# Side-chain swaps in a nanobody against a plasmid stabilization protein

The surface this nanobody covers combines a strand, whose backbone offers hydrogen bonds, with helices bearing both hydrophobic and charged side chains. It belongs to a plasmid stabilization protein from the Terrabacteria group.

Target sequence: MNSYEIIVTPDAEADLYEIKNYIAKTLLVSDVALNYIRVIRNEMEKLSYMADSIAPVAREPWHSRGVRKISAKNFYIYYRPDEVSGRVYVLNVIYAKRDQLKVLNKMNLYD

Starting nanobody: EVQLVESGGGLVQPGGSLRLSCAASGFTFSRSTMSWVRQAPGKGLEWVATIFHILGLPDYVDSVKGRFTISRDNAKKSLYLQMNSLRAEDTAVYYCAKHKGSLGRHSFDYRGQGTLVTVSS

The predicted pose of the binder on its target:
Amino acid sequence: MNSYEIIVTPDAEADLYEIKNYIAKTLLVSDVALNYIRVIRNEMEKLSYMADSIAPVAREPWHSRGVRKISAKNFYIYYRPDEVSGRVYVLNVIYAKRDQLKVLNKMNLYD
Amino acid sequence: EVQLVESGGGLVQPGGSLRLSCAASGFTFSRSTMSWVRQAPGKGLEWVATIFHILGLPDYVDSVKGRFTISRDNAKKSLYLQMNSLRAEDTAVYYCAKHKGSLGRHSFDYRGQGTLVTVSS
Repeated sequence: MNSYEIIVTPDAEADLYEIKNYIAKTLLVSDVALNYIRVIRNEMEKLSYMADSIAPVAREPWHSRGVRKISAKNFYIYYRPDEVSGRVYVLNVIYAKRDQLKVLNKMNLYD
Repeated sequence: EVQLVESGGGLVQPGGSLRLSCAASGFTFSRSTMSWVRQAPGKGLEWVATIFHILGLPDYVDSVKGRFTISRDNAKKSLYLQMNSLRAEDTAVYYCAKHKGSLGRHSFDYRGQGTLVTVSS
């Protein structure tokens, strides 16, 4: 079975930090925020074996660029598998109710 | 060249405490996810704890939760395992391990030579 090494990009790291801080501020309980991040991380870990089973997002040019997404709680995890290197790049973690096209237009597609 | 050197093992009575250390070199420690794994004589490797570089989040095998604490010091390039309330079943060689990826299931690409912890009356 093919397996990918998961690379969390600096943009996705920053997104996770912002999510943690937002939840901690809103709830005033940092343990809840960290547990929420653990759930998101656990969903990312599944990409090691399921990254190829999800079709690219439908909208061009991201479809052709191989950008895919999965859900984790109220967030989308955007990623790009690279079959040649055997890596999945986690590109961003974005609140699902945001304007996704705006996010996609700013997305870095790390190598 | 990646090097991981464990220390702090020894003989301790049940209920006692030990602190293990791992000195790391040859890679960017601050961007690496790190684990402790252990091996009792004649048995396979058992995962004990992971500390992710992202947010420093720890995770533990159920049998050590509440007794062990994983931590890191990125400035000193060091990984630690504080072991409290030790039990006979904690007896093992403990290894410091570097993950290959950020989260990675094929995770460990290097481990050290290990440090022996013996818990006995």

All structures and binding outcomes here are computed, not measured. Numbering is sequential along each chain and follows no antibody scheme.

Initially, the binder's CDR3 loop lies along target strand residues Glu5 to Val8, CDR2 mainly covers the helices, and Arg31 in CDR1 forms a salt bridge with target Glu13. Each variant is made from, and compared with, the incumbent, meaning the best design so far.

## 1. Leu103Ile

Consider Leu103Ile. Does it raise, lower or preserve binding?

Prediction: It lowers it.

Binder Leu103 nestles among target Ile6, Val8, Arg41, Met44 and Glu45. Isoleucine is similarly hydrophobic but branches nearer the backbone, which this version of the binder may accommodate poorly. The variant cannot be placed reliably, so the cause is uncertain. The starting design stays.

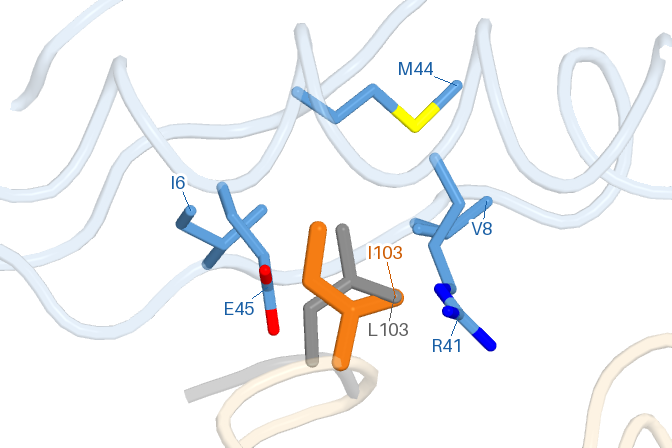
Leu103Ile, with the old side chain gray, the new one orange, and target Ile6, Val8, Arg41, Met44 and Glu45 blue. Here and below, any dashes link polar atoms that lie close in one sampled model; only those that persist from model to model count as bonds in the text.

## 2. Ser102Asp

Is the Ser102Asp variant a weaker or stronger partner for the target?

Prediction: Stronger, it appears.

Like serine, binder Asp102 hydrogen-bonds to the backbone of target Ile6 and Val8 and rests against Val8, though contact with target Ile7 goes. In CDR2, Ile54 gains contact with target Tyr17, while Leu55 and Leu57 gain backbone hydrogen bonds to target Tyr17 and Arg41, respectively. Aspartate may help seat the whole binder. This variant becomes the incumbent.

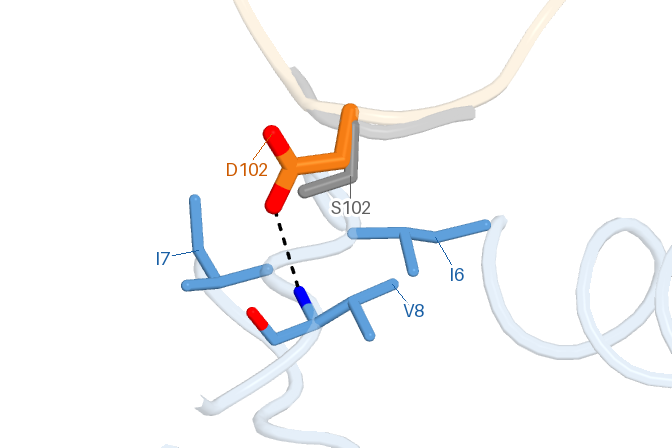
Ser102Asp beside target Ile6, Ile7 and Val8.

## 3. Leu57Phe

Does Leu57Phe weaken or strengthen binding?

Prediction: It weakens it greatly.

Binder Leu57 touches target Ile37 and makes a backbone hydrogen bond to target Arg41. Phenylalanine contacts both, plus target Leu34, but loses that bond. Binder Leu103 gains target Val8, while binder Ile54 loses target Leu16 and Tyr17, suggesting that the bulky ring unsettles CDR2. Leucine stays.

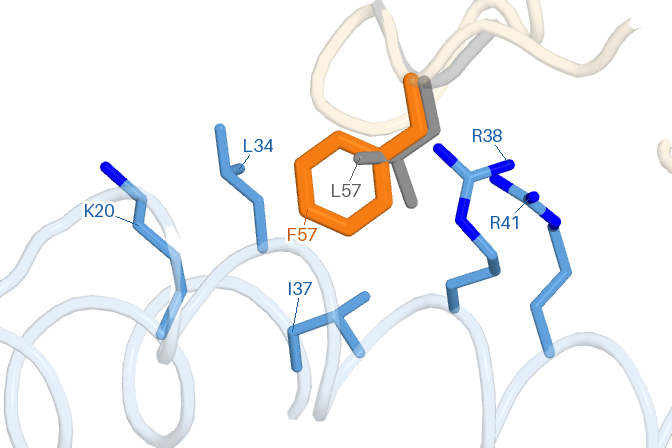
Leu57Phe among target Lys20, Leu34, Ile37, Arg38 and Arg41.

## 4. Pro58Thr + Lys100Arg + Ser107Gln

In which direction does Pro58Thr + Lys100Arg + Ser107Gln push binding?

Prediction: Steeply downward.

In the incumbent, Pro58 grazes target Arg38 and Arg41, Lys100 lies against target Glu5, and Ser107 makes no lasting contact. The variant has no dependable pose, and no single swap can be blamed. All three are dropped.

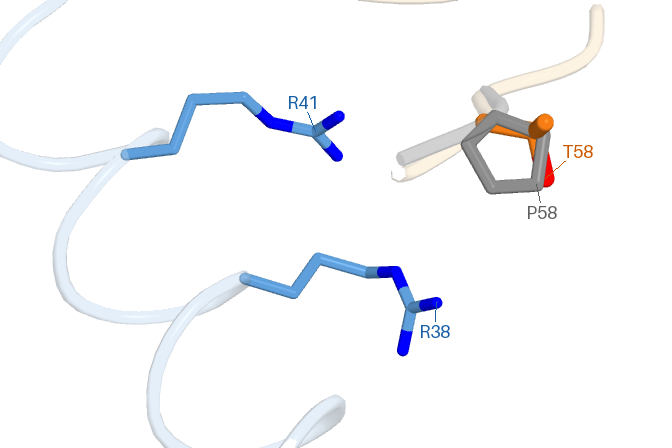
Pro58Thr, overlaid on the incumbent's pose, near target Arg38 and Arg41.

## 5. His53Arg

After His53Arg, does the binder attach better than before?

Prediction: No, it attaches far less well.

His53 in CDR2 only brushes target Tyr17. Arginine adds length and positive charge, but with no trustworthy placement of the variant, contacts cannot explain the drop. The incumbent stands.

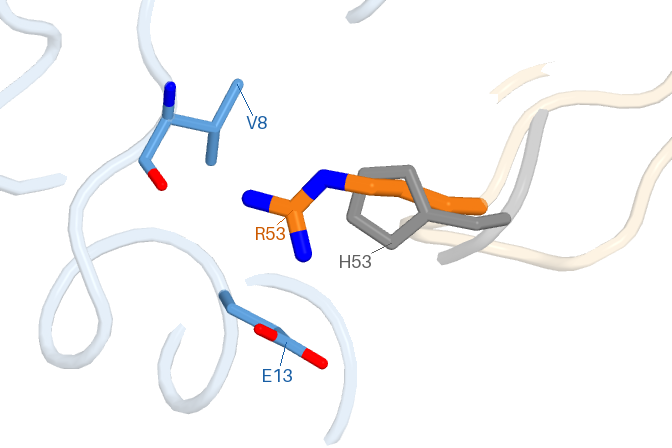
His53Arg, overlaid on the incumbent's pose, near target Val8 and Glu13.

## 6. Leu103Ile

How should Leu103Ile, now alongside Asp102, rank against the incumbent?

Prediction: About level with it.

Isoleucine keeps leucine's contacts with target Ile6, Arg41, Met44 and Glu45 and adds Val8. Binder Arg105 gains a backbone hydrogen bond to target Glu45, but binder Ile54 leaves target Tyr17, and binder Leu57 loses its bond to target Arg41. Gains and losses seem to cancel, and the swap is not kept.

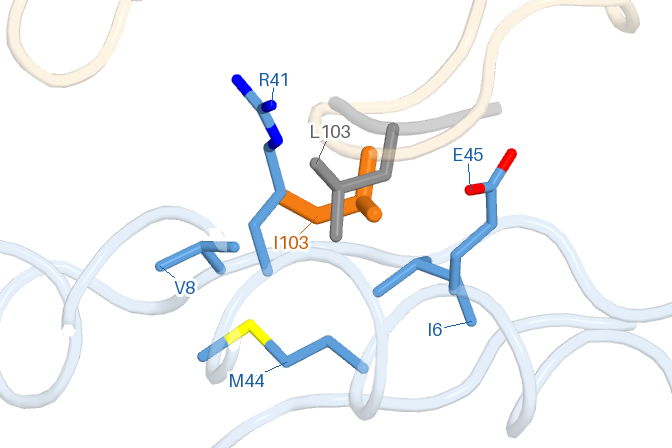
Leu103Ile among target Ile6, Val8, Arg41, Met44 and Glu45.

## 7. Pro58Leu

Consider Pro58Leu. Does it raise, lower or preserve binding?

Prediction: It roughly preserves it.

Binder Pro58 skims target Arg38 and Arg41, whereas leucine finds no steady partner. CDR2 loses some contact with target Leu16 and Tyr17, while binder Leu103 gains target Val8. Proline's rigid ring appears dispensable at this peripheral position, but without an improvement it stays.

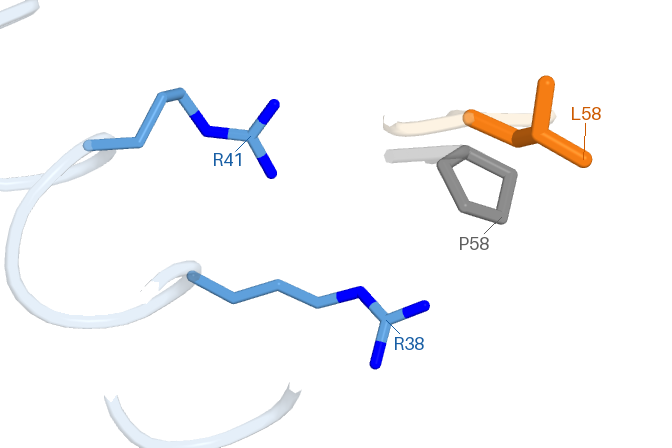
Pro58Leu near target Arg38 and Arg41.

## 8. Leu57Val + Pro58Asp + Lys100Asn

Is Leu57Val + Pro58Asp + Lys100Asn a weaker or stronger partner?

Prediction: Much weaker, it appears.

These swaps shorten the side chain touching target Ile37, put an acid near target Arg38 and Arg41, and remove a positive charge beside target Glu5. No reliable pose emerges, and their effects cannot be separated. None is kept.

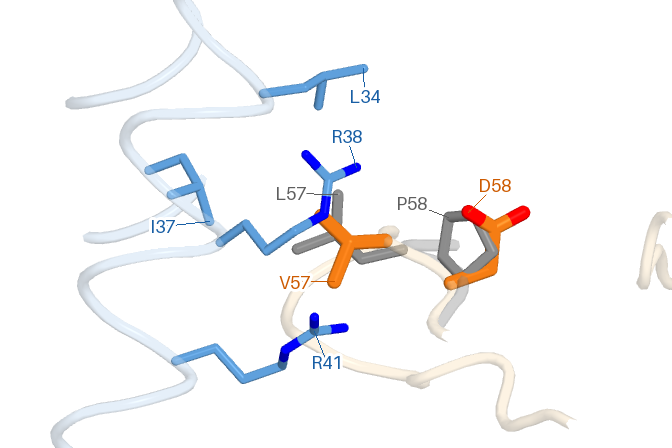
Leu57Val and Pro58Asp, overlaid on the incumbent's pose, near target Leu34, Ile37, Arg38 and Arg41.

## 9. Leu103Ser

Does Leu103Ser weaken or strengthen binding?

Prediction: It weakens it severely.

Binder Leu103 spans target Ile6 on the strand and target Arg41, Met44 and Glu45 on a helix. Small, polar serine probably leaves that space unfilled, although the variant's placement is uncertain. The incumbent is unchanged.

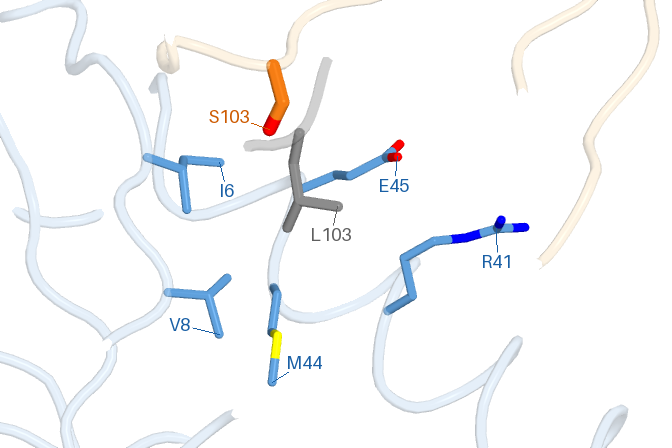
Leu103Ser, overlaid on the incumbent's pose, among target Ile6, Val8, Arg41, Met44 and Glu45.

## 10. Asp59Tyr

In which direction does Asp59Tyr push binding?

Prediction: Sharply downward.

Binder Asp59 forms a salt bridge with target Arg41 in the starting design but hardly meets it in the incumbent. Tyrosine may hurt by removing a complementary charge or by adding bulk; without a clear pose, both remain possible. Aspartate stays.

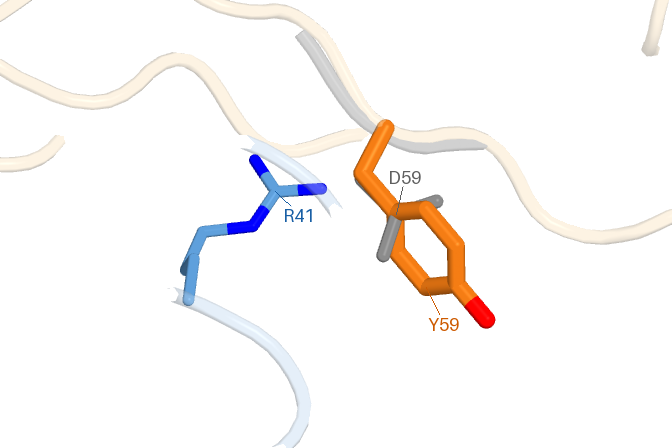
Asp59Tyr, overlaid on the incumbent's pose, beside target Arg41.

## 11. Leu55Thr + Gly101Asn + Asp102Phe

After Leu55Thr + Gly101Asn + Asp102Phe, does the binder attach better?

Prediction: No, it attaches much less well.

Binder Leu55 lies against target Tyr17, Lys20 and Ile37, while binder Gly101 and Asp102 hydrogen-bond to the target strand. Lost hydrophobic surface, reduced backbone freedom or crowding could each contribute, but the new contacts are uncertain. All three swaps are discarded.

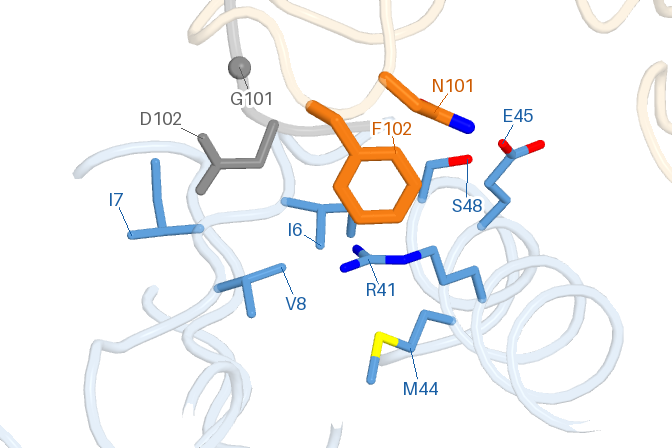
Asp102Phe and Gly101Asn near target Ile6, Ile7, Val8, Arg41, Met44, Glu45 and Ser48.

## 12. Phe52Asn

How should Phe52Asn rank against the incumbent?

Prediction: Far below it.

Phe52 in CDR2 rests on target Arg41. An aromatic ring offers arginine a broad surface that asparagine cannot, a plausible reason for the drop, though the variant has no settled pose. Phenylalanine stays.

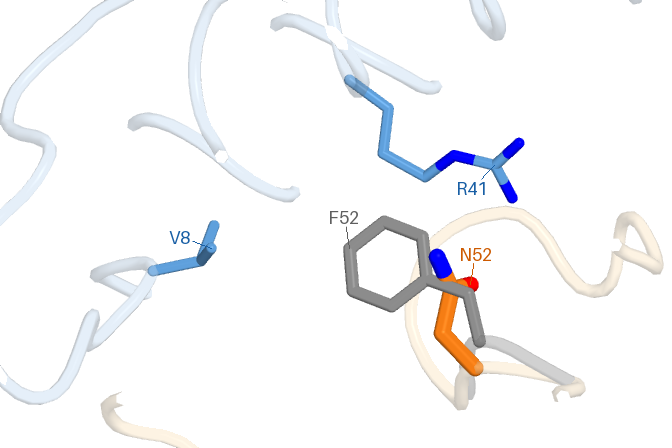
Phe52Asn, overlaid on the incumbent's pose, near target Val8 and Arg41.

## 13. His53Arg + Gly56Asp + Leu103Ile

Consider His53Arg + Gly56Asp + Leu103Ile. Does it raise, lower or preserve binding?

Prediction: It raises it.

Where histidine only grazes target Tyr17, binder Arg53 forms a salt bridge with target Glu13 and a hydrogen bond to the backbone of target Val8. Binder Ile103 keeps leucine's partners, adding target Val8 and a backbone hydrogen bond to target Arg41. Binder position 56 has no steady contact before or after.

Elsewhere, binder Pro58 gains a backbone hydrogen bond to target Arg38, and binder Arg105 approaches the like-charged target Arg41. Binder Ile54 loses target Tyr17, and binder Leu57 its bond to target Arg41.

Alone, His53Arg is predicted to be far worse and Leu103Ile level with this same incumbent. The swaps therefore seem to depend on one another, though Gly56Asp is never tested separately. All three are carried forward.

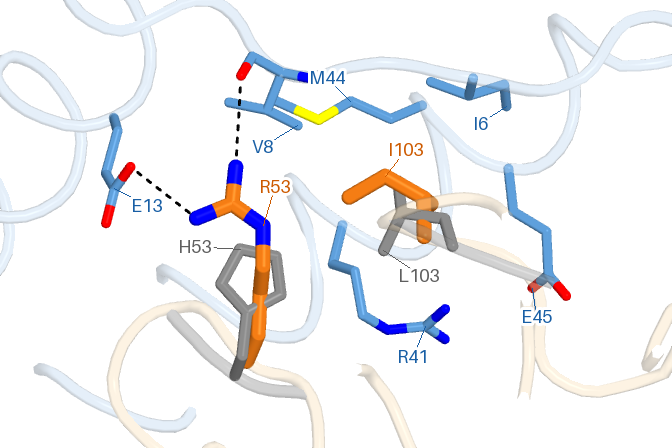
Leu103Ile and His53Arg with target Ile6, Val8, Glu13, Arg41, Met44 and Glu45.

## 14. Asp102Ile

Is the Asp102Ile variant a weaker or stronger partner?

Prediction: Far weaker, it appears.

Binder Asp102 hydrogen-bonds to the backbone of target Ile6 and Val8. Isoleucine's branched, nonpolar side chain may suit this polar edge poorly, but no credible pose confirms that. Aspartate stays.

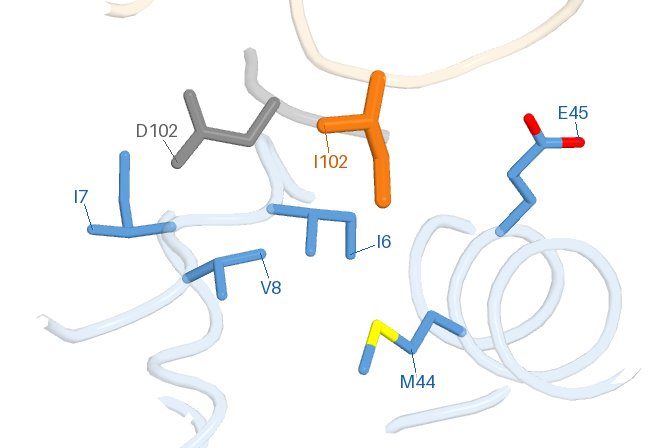
Asp102Ile near target Ile6, Ile7, Val8, Met44 and Glu45.

## 15. His99Asn

Does His99Asn weaken or strengthen binding?

Prediction: It strengthens it.

Neither residue at this CDR3 position makes steady contact with the target, and binder Asp59 loses a salt bridge with target Arg41. The contacts do not explain the gain; an effect on loop shape is possible. This variant becomes the incumbent.

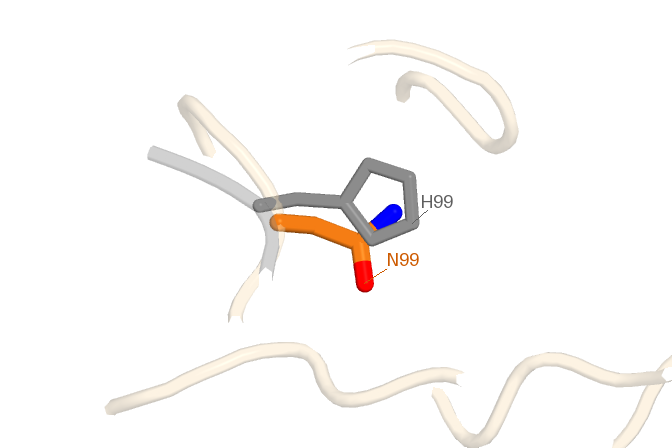
His99Asn, with no target residue close enough to draw.

## 16. Asp102Ser

In which direction does Asp102Ser push binding?

Prediction: Far downward.

Serine makes the same hydrogen bonds to the target strand in the starting design as aspartate does here, yet restoring it leaves no reliable pose. This suggests that aspartate's charge or influence on the loop matters beyond those bonds. Aspartate stays.

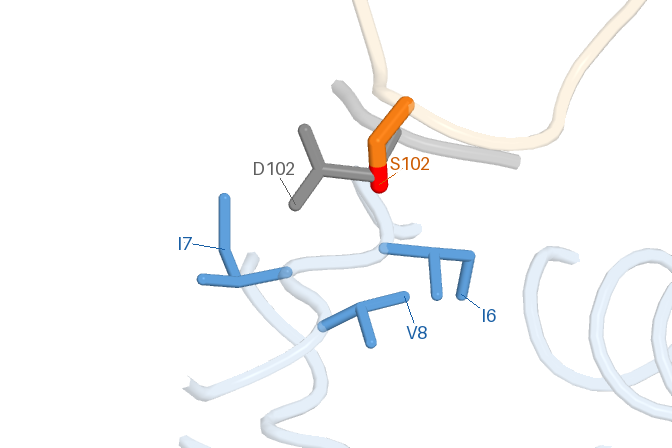
Asp102Ser beside target Ile6, Ile7 and Val8.

## The resulting design

Variant 15 is the best overall, predicted to bind far better than the start. It carries His53Arg + Gly56Asp + His99Asn + Ser102Asp + Leu103Ile.

Final sequence: EVQLVESGGGLVQPGGSLRLSCAASGFTFSRSTMSWVRQAPGKGLEWVATIFRILDLPDYVDSVKGRFTISRDNAKKSLYLQMNSLRAEDTAVYYCAKNKGDIGRHSFDYRGQGTLVTVSS

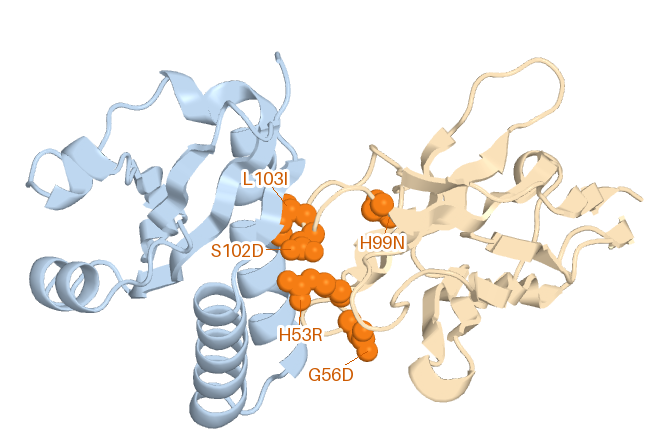
The final complex, with the target pale blue, the binder pale orange, and side chains that differ from the start as orange spheres.

## What this target wants from a binder

Along the target strand, the predictions favor backbone hydrogen bonds from binder Gly101 and Asp102, with Lys100 beside target Glu5. Binder position 103 calls for a branched hydrophobic side chain between strand and helix, with the choice of leucine or isoleucine depending on the surrounding sequence. Asparagine is favored over histidine at binder position 99, apparently indirectly.

Over the helices, the favored binder places hydrophobic Ile54, Leu55 and Leu57 against target Leu16, Tyr17, Leu34 and Ile37, and aromatic Phe52 against target Arg41. Binder Arg31 and Arg53 pair with target Glu13, although Arg53 is favored only in the company of Asp56 and Ile103.

In the binder, the predictions argue against small polar residues at 52 or 103, aromatic bulk at 57 or 59, and replacing Asp102. They also caution against dismissing a swap after seeing it in only one sequence background.